Substitutions in a minibinder against a Bacteroidota DUF3127 protein

A tryptophan on a β-strand marked the site studied on the DUF3127 domain-containing protein from Bacteroidota, and a helical minibinder of 78 residues gathered several side chains around it. All structures and outcomes below were predicted rather than measured, and real binding may differ.

Target sequence: MSLELKGRLVQKLQKESGEGRNGRWEKQQFVIETQEQYPKKVCIVCWGDKISMLDSLNEGDQLNVSVNIESREYNSRWYTDVRAWRIERVAGEDPSPGELPGDFSQELPPPEIEDADTTDDLPF

Starting binder: SNFFFFFSMKGLTPDERIIAIKLMQLQELLEKNKDDKEFRKLLAIALDMVEAYLKNPKIVHDVYSFMDYIIDDWREKQ

The predicted pose of the binder on its target:
């Protein structure tokens, strides 16, 4: 039994990496948006060899993402980890024109504010 | 390094206990996958990340996530 999340690819985040004595680790996050009446965004992480799954994907692709989900408590706050281990592109179901036209993410000035408000933002 | 060094749970912080449990899980997988070069490489990198966590605790969630990525992948191969 596996957990699967369905959604449209919204964004691939910048790949992150670190170098240790025994090699390099890489991680890349991506965001999907659920295709429901009130869409939700879910940020998902790929580590290592799973990153290559993102190489062939384009924004707008409909995805079925197999994930492992685990939460842990840290400093009296719960942190949830969503890790992808398989991604399937779903054959085209065009979104209803009423669901996507007039995207409410207007062309806002996009301040790239570096804010350390998450514990996942690690300074290596 | 000897994973049993981490198994004295009474003196560990909650984060250290979680890391110790995941190291035990990795040790079990190592015994079943001694000749798997990719597993051994990823395990070595995970140990580097645990060492880095000891100097910079802010990275603990990435350490957990990376260790679980290894554990989950190799458990599915069993």
């Amino acid at each position: 039994m596996s957990l699967e999340l369905k959604g449209r690819l919204v964004q691939k985040l910048q790949k992150e990496s670190g170098e240790g004595r025994n090699g390099r680790w890489e991680k890349q996050q991506f965001v999907i948006e659920t295709q429901e009446q009130y869409p939700k965004k879910v940020c998902i992480v790929c580590w290592g060899d799973k990153i290559s799954m993102l190489d062939s994907l384009n924004e707008g692709d409909q995805l079925n993402v197999s994930v492992n989900i685990e939460s842990r408590e840290y400093n009296s706050r719960w942190y949830t980890d969503v890790r992808a281990w398989r991604i399937e592109r779903v054959a085209g179901e065009d979104p209803s024109p009423g669901e996507l036209p007039g995207d409410f993410s207007q062309e806002l000035p996009p301040p790239e504010i570096e804010d350390a408000d998450t514990t996942d933002d690690l300074p290596f | 390094s000897n994973f049993f060094f981490f198994f004295s749970m009474k003196g560990l912080t909650p984060d250290e206990r979680i890391i110790a449990i995941k190291l035990m899980q990795l040790q079990e997988l190592l015994e079943k996958n001694k000749d798997d070069k990719e597993f051994r490489k990823l395990l070595a990198i995970a140990l580097d990340m645990v060492e880095a966590y000891l100097k910079n605790p802010k990275i603990v969630h990435d350490v957990y996530s990376f260790m679980d990525y290894i554990i989950d992948d190799w458990r599915e191969k069993q």

That tryptophan, target W47, lay against binder M49 of helix 3 and D62, S65, F66 and Y69 of helix 4. Helix 3 also met the target's G20–W25 segment, while helix 4 crossed a charged surface that included target E70, R72 and R83. Each trial was made from, and compared with, the best design so far.

Trial 1. Variant D72N behaved in the predictions as a binder equivalent to the starting design. On helix 4, the amide still rested on target N68 but gave up the salt bridge to target R83. Binder D48 and E51 gained salt bridges to target R21, which may have compensated. The substitution was not kept.

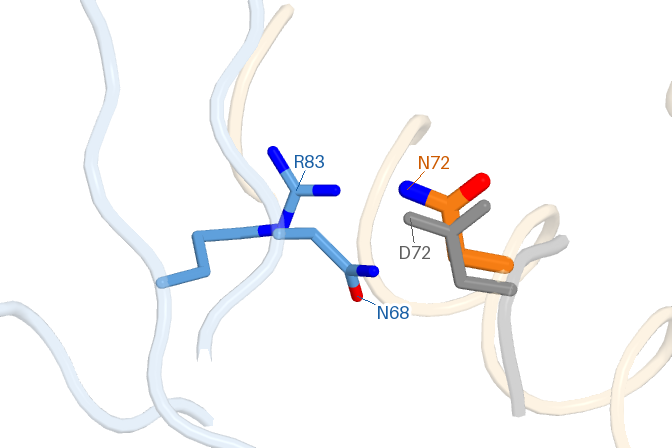
D72N beside target N68 and R83, with the old side chain in gray, the new one in orange and target residues in blue. The close-ups each come from a single predicted structure, whose polar contacts are dashed; the text counts only contacts that most of the models share.

Trial 2. With D72M, the binder was expected to bind about as tightly. Methionine likewise stayed against target N68 without pairing with target R83, suggesting that this salt bridge was dispensable. The starting design remained the best so far.

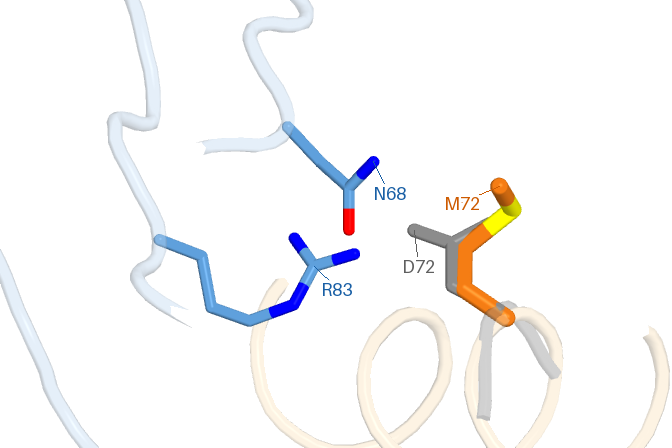
D72M beside target N68 and R83.

Trial 3. The D68S variant, modelled in complex with the target, was seemingly a stronger binder. This helix 4 aspartate had paired with target R72 and R83 but sat near the negative charge of target E70. Serine lost the salt bridges and hydrogen-bonded to E70, so replacing repulsion with a bond probably outweighed the loss. Binder D48 and E51 also paired with target R21, and binder H61 bonded to target R72. D68S was carried forward.

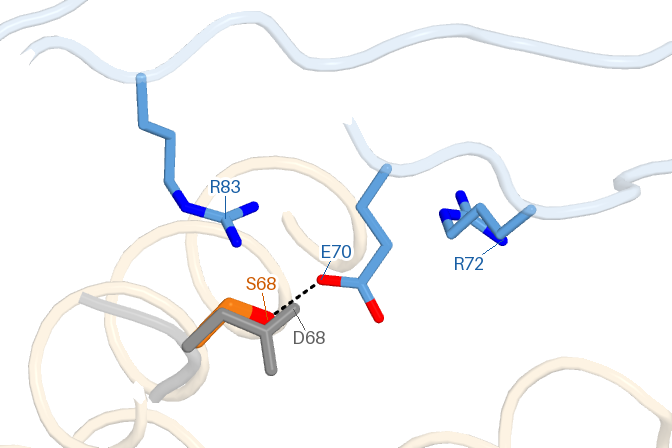
D68S among target E70, R72 and R83.

Trial 4. Variant D48Y behaved as a severely compromised binder in the predictions. From helix 3, aspartate had hydrogen-bonded to the backbone of target R21 and N22 and to the N22 side chain, and formed a salt bridge with R21. Tyrosine kept only contact with target G20, presumably because its ring could not replace a compact carboxylate in that loop. D48 was retained.

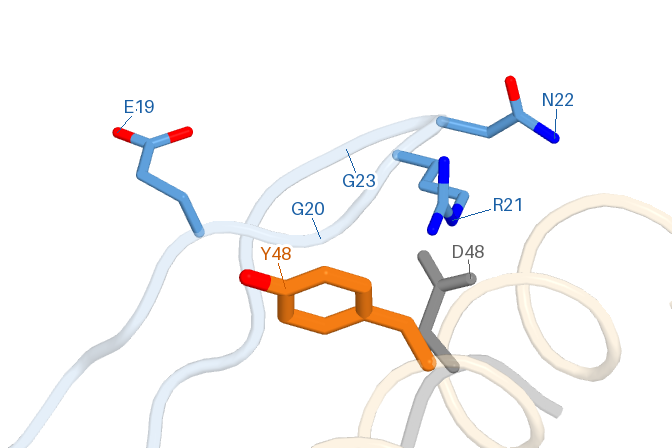
D48Y beside target E19, G20, R21, N22 and G23.

Trial 5. With D62V/F66I, the binder was expected to bind far less tightly. Both original helix 4 residues had touched target W47, and D62 had also paired with target K27. The variant could not be placed reliably, so its contacts were unknown, and neither the lost charge nor the lost ring could be blamed alone. Both substitutions were dropped.

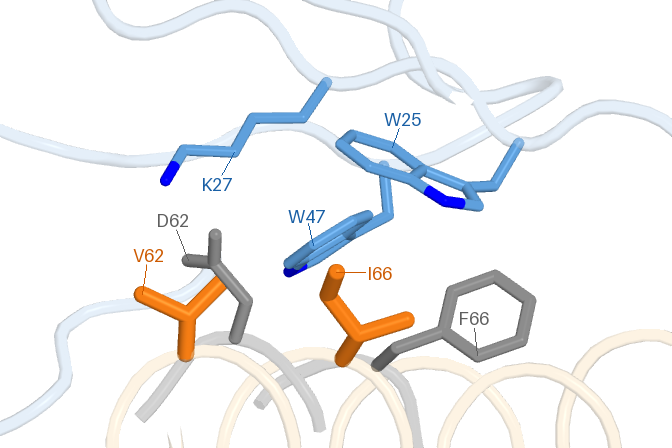
D62V/F66I laid onto the earlier design's pose, with target W25, K27 and W47.

Trial 6. The modelled I45G variant was seemingly a much weaker binder. Isoleucine on helix 3 had covered target G23 and W25, whereas glycine made no lasting contact, and binder A44 and D48 also lost interactions with the target loop. The nonpolar side chain, which was retained, probably helped to seat that whole segment.

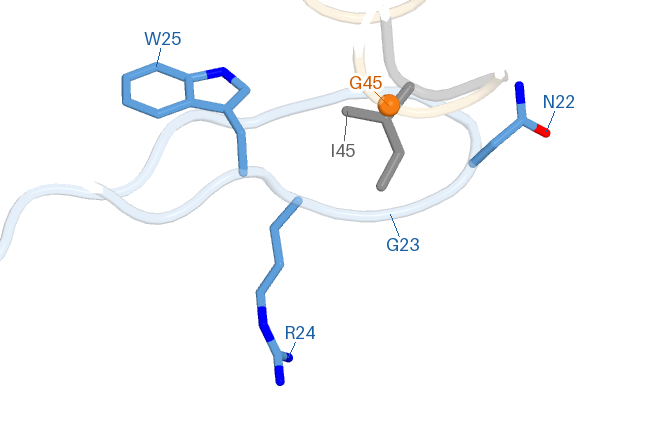
I45G beside target N22, G23, R24 and W25.

Trial 7. Variant D15V/S68W was predicted to match the best design so far. Valine on helix 2 gave up a salt bridge to target R72 and contact with target Y74. Tryptophan spread over target N68, I69, E70, D81 and R83 and preserved the hydrogen bond to E70. A gain and a loss may have cancelled, or both changes may have been neutral. Neither was kept.

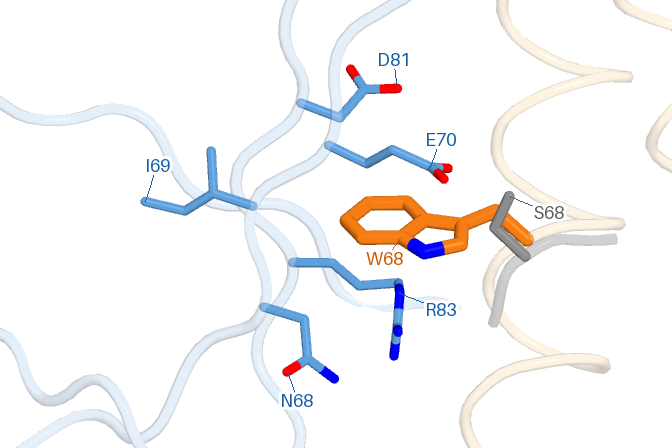
S68W among target N68, I69, E70, D81 and R83.

Trial 8. With D15E/D72E, binding was expected to be about as tight. Binder E15 still touched target Y74 but no longer paired with target R72. Binder E72 kept a hydrogen bond to target N68 and the salt bridge to target R83, while approaching the like charge of target E70. The longer acids offered no evident advantage and were set aside.

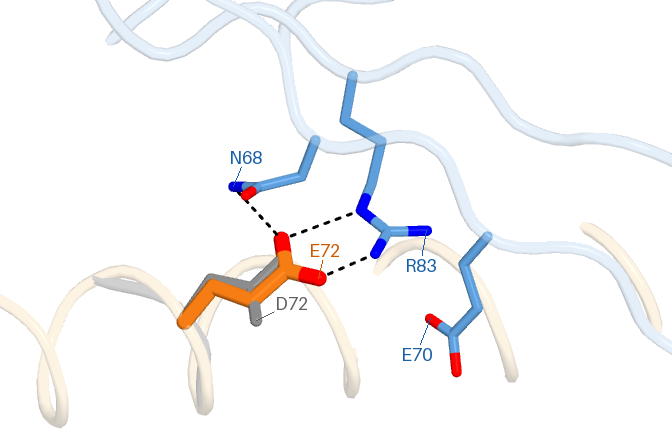
D72E beside target N68, E70 and R83.

Trial 9. The Y64I/S68N variant, modelled with the target, seemed no different as a binder. Isoleucine on helix 4 stayed against target R72 but lost tyrosine's packing and hydrogen bond with target E70. Asparagine bonded to E70 as serine had, which may explain the tolerance. The pair was not adopted.

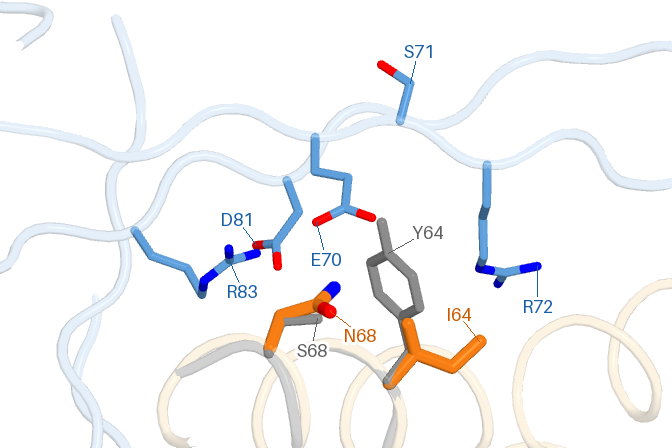
Y64I/S68N with target E70, S71, R72, D81 and R83.

Trial 10. Variant S68F behaved computationally as a greatly compromised binder. Phenylalanine lay against target E70 and R83 without a hydrogen bond. Bulk alone seemed an unlikely cause, since tryptophan had been tolerated alongside D15V. Serine, asparagine and tryptophan could all donate a bond to E70, whereas phenylalanine probably covered the carboxylate without satisfying it. S68 stayed.

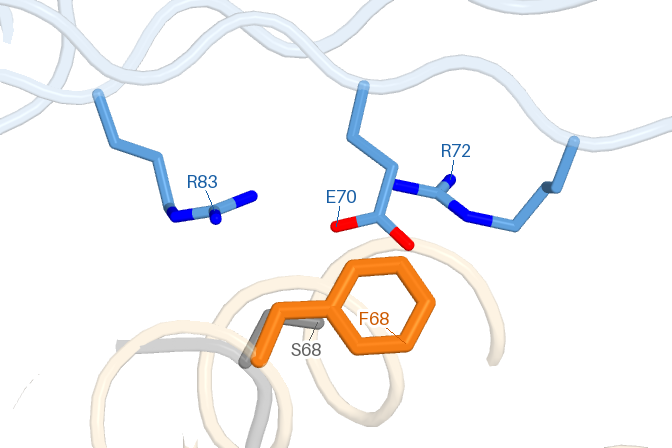
S68F among target E70, R72 and R83.

Trial 11. With D48P, the binder was expected to bind much less tightly. Proline touched target G23 but lost the polar network with target R21 and N22, and may also have distorted helix 3. As with tyrosine, the result pointed to the importance of the aspartate's bonds, and D48 stayed.

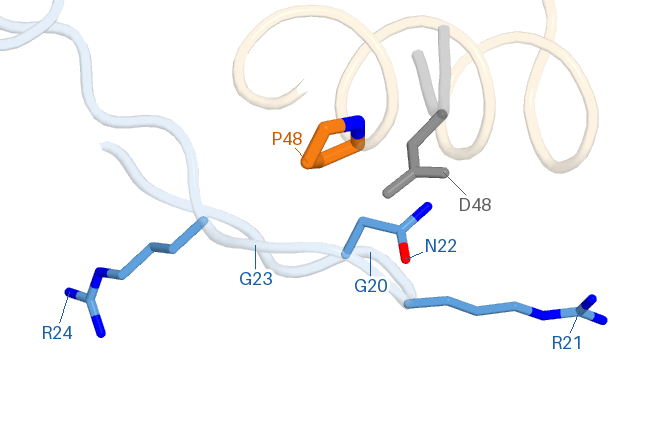
D48P beside target G20, R21, N22, G23 and R24.

Trial 12. The D73Y variant was seemingly a weaker binder in the modelled complex. This helix 4 aspartate had paired with target K50 while lying near the like charge of target D49. Tyrosine merely leaned on K50, and binder Y69 lost its hydrogen bond to D49. Either change could have contributed, and the substitution was discarded.

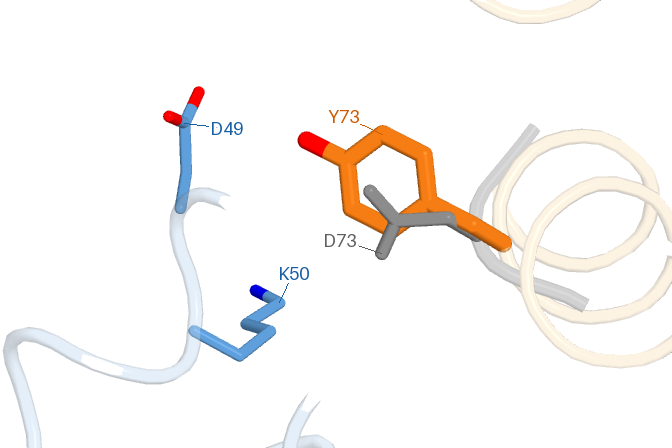
D73Y beside target D49 and K50.

Trial 13. Variant D73N behaved in the predictions much like the best design so far. Asparagine only grazed target D49 and K50, removing attraction and repulsion together. The cost of tyrosine therefore more likely came from its bulk or its effect on binder Y69 than from the missing salt bridge alone. D73N was not kept.

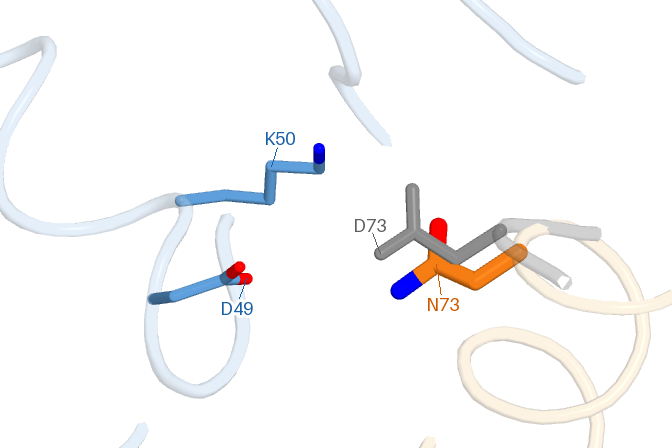
D73N beside target D49 and K50.

Trial 14. With A44G/N56D, the binder was expected to bind more tightly. Alanine on helix 3 had rested on target N22, and glycine instead hydrogen-bonded to it through the binder backbone, perhaps because removing the methyl group allowed a closer approach. Binder position 56, in a loop, had no stable target contact in either form. The substitutions were not tested separately, and both were carried forward.

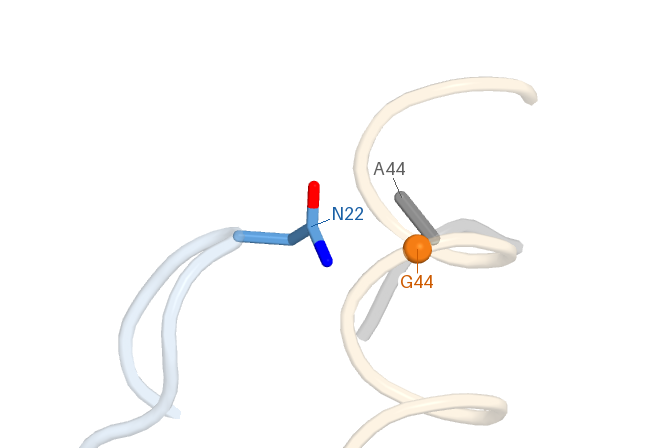
A44G beside target N22.

Trial 15. The V60H variant appeared a far weaker binder when modelled. Valine at the start of helix 4 had no persistent target contact in the best design so far, and the variant's placement was uncertain, so contacts did not explain the result. V60 was retained.

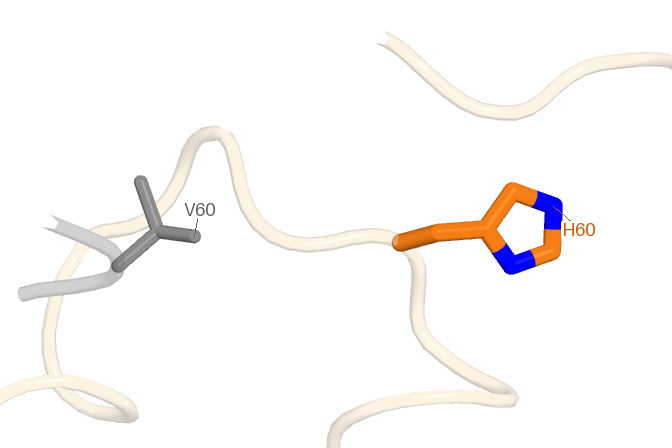
V60H laid onto the earlier design's pose, with no target residue close enough to draw.

Trial 16. Variant E76R was predicted to be an improved binder. Near the end of helix 4, glutamate had not steadily engaged the target. Arginine hydrogen-bonded to target N68 and lay against target W85, as suits a long side chain whose cationic tip can donate bonds and associate with aromatic rings. These gains apparently outweighed the nearby positive charge of target K50 and the loss of binder D72's bond to target N68. E76R was carried forward.

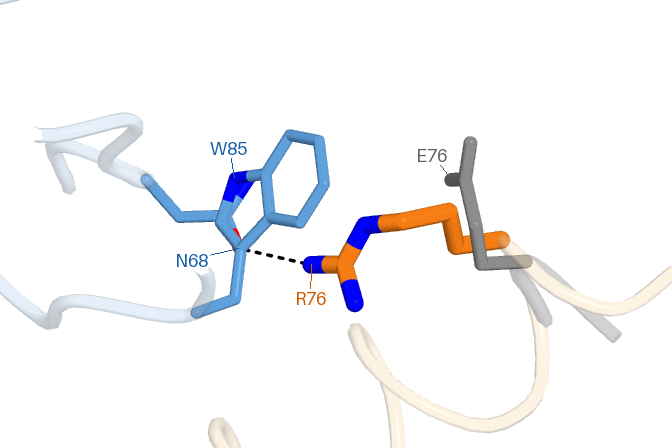
E76R beside target N68 and W85.

Trial 17. With S8L/A20V, the binder was expected to bind about as tightly. Neither position, on helices 1 and 2 respectively, held a target contact before or after, and the more hydrophobic pair was not kept.

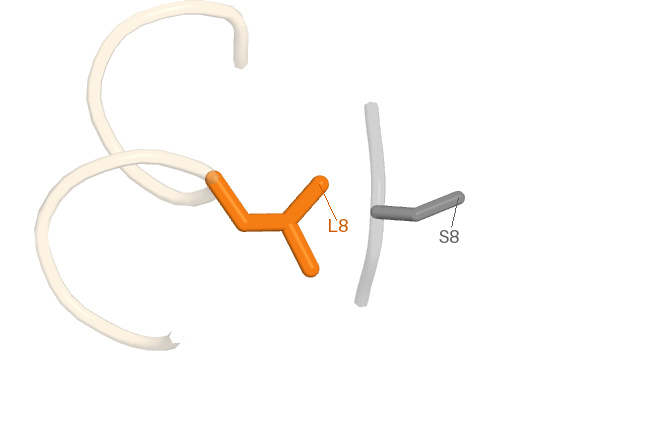
S8L, with the old binder laid onto the new pose and no target residue close enough to draw.

Trial 18. The modelled I59V variant was seemingly no different as a binder. Neither side chain at this binder loop position consistently reached the target, and I59 stayed.

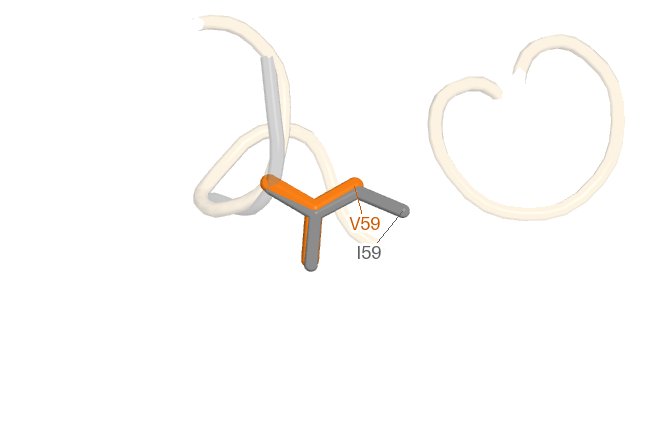
I59V, with no target residue close enough to draw.

Trial 19. Variant R17Q behaved as an equivalent binder in the predictions. It removed a charge from helix 2 at a position with no lasting target contact in either form, and was not adopted.

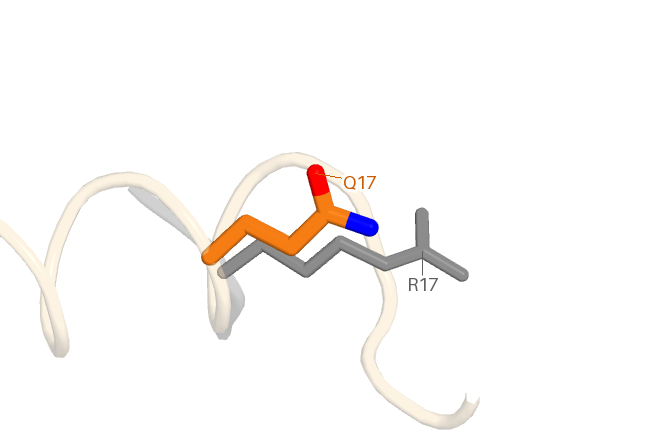
R17Q, with no target residue close enough to draw.

The best design overall was A44G/N56D/D68S/E76R. It was predicted to be a far better binder than the starting design, and its interface was modelled with confidence.

Final binder: SNFFFFFSMKGLTPDERIIAIKLMQLQELLEKNKDDKEFRKLLGIALDMVEAYLKDPKIVHDVYSFMSYIIDDWRRKQ

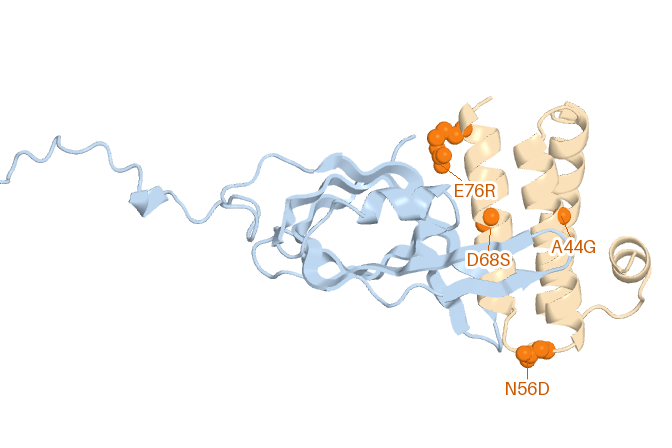
The whole final complex, with the target in pale blue, the binder in pale orange and side chains that differ from the start as orange spheres.

On binder helix 3, the predictions favored aspartate at 48 to bond with the target's R21–N22 loop and a substantial nonpolar side chain at 45 against target W25. Glycine at 44 was favored in combination with D56. Around target W47, the best design kept binder M49, D62, S65, F66 and Y69, although only D62 and F66 were probed, and only together.

Along helix 4, the predictions favored an uncharged hydrogen-bond donor at 68, facing target E70, and arginine at 76, reaching target N68 and W85. The negative charges at binder 72 and 73 were each dispensable. The binder changes to avoid were aspartate or phenylalanine at 68, tyrosine or proline at 48, glycine at 45, tyrosine at 73, histidine at 60 and the D62V/F66I pair.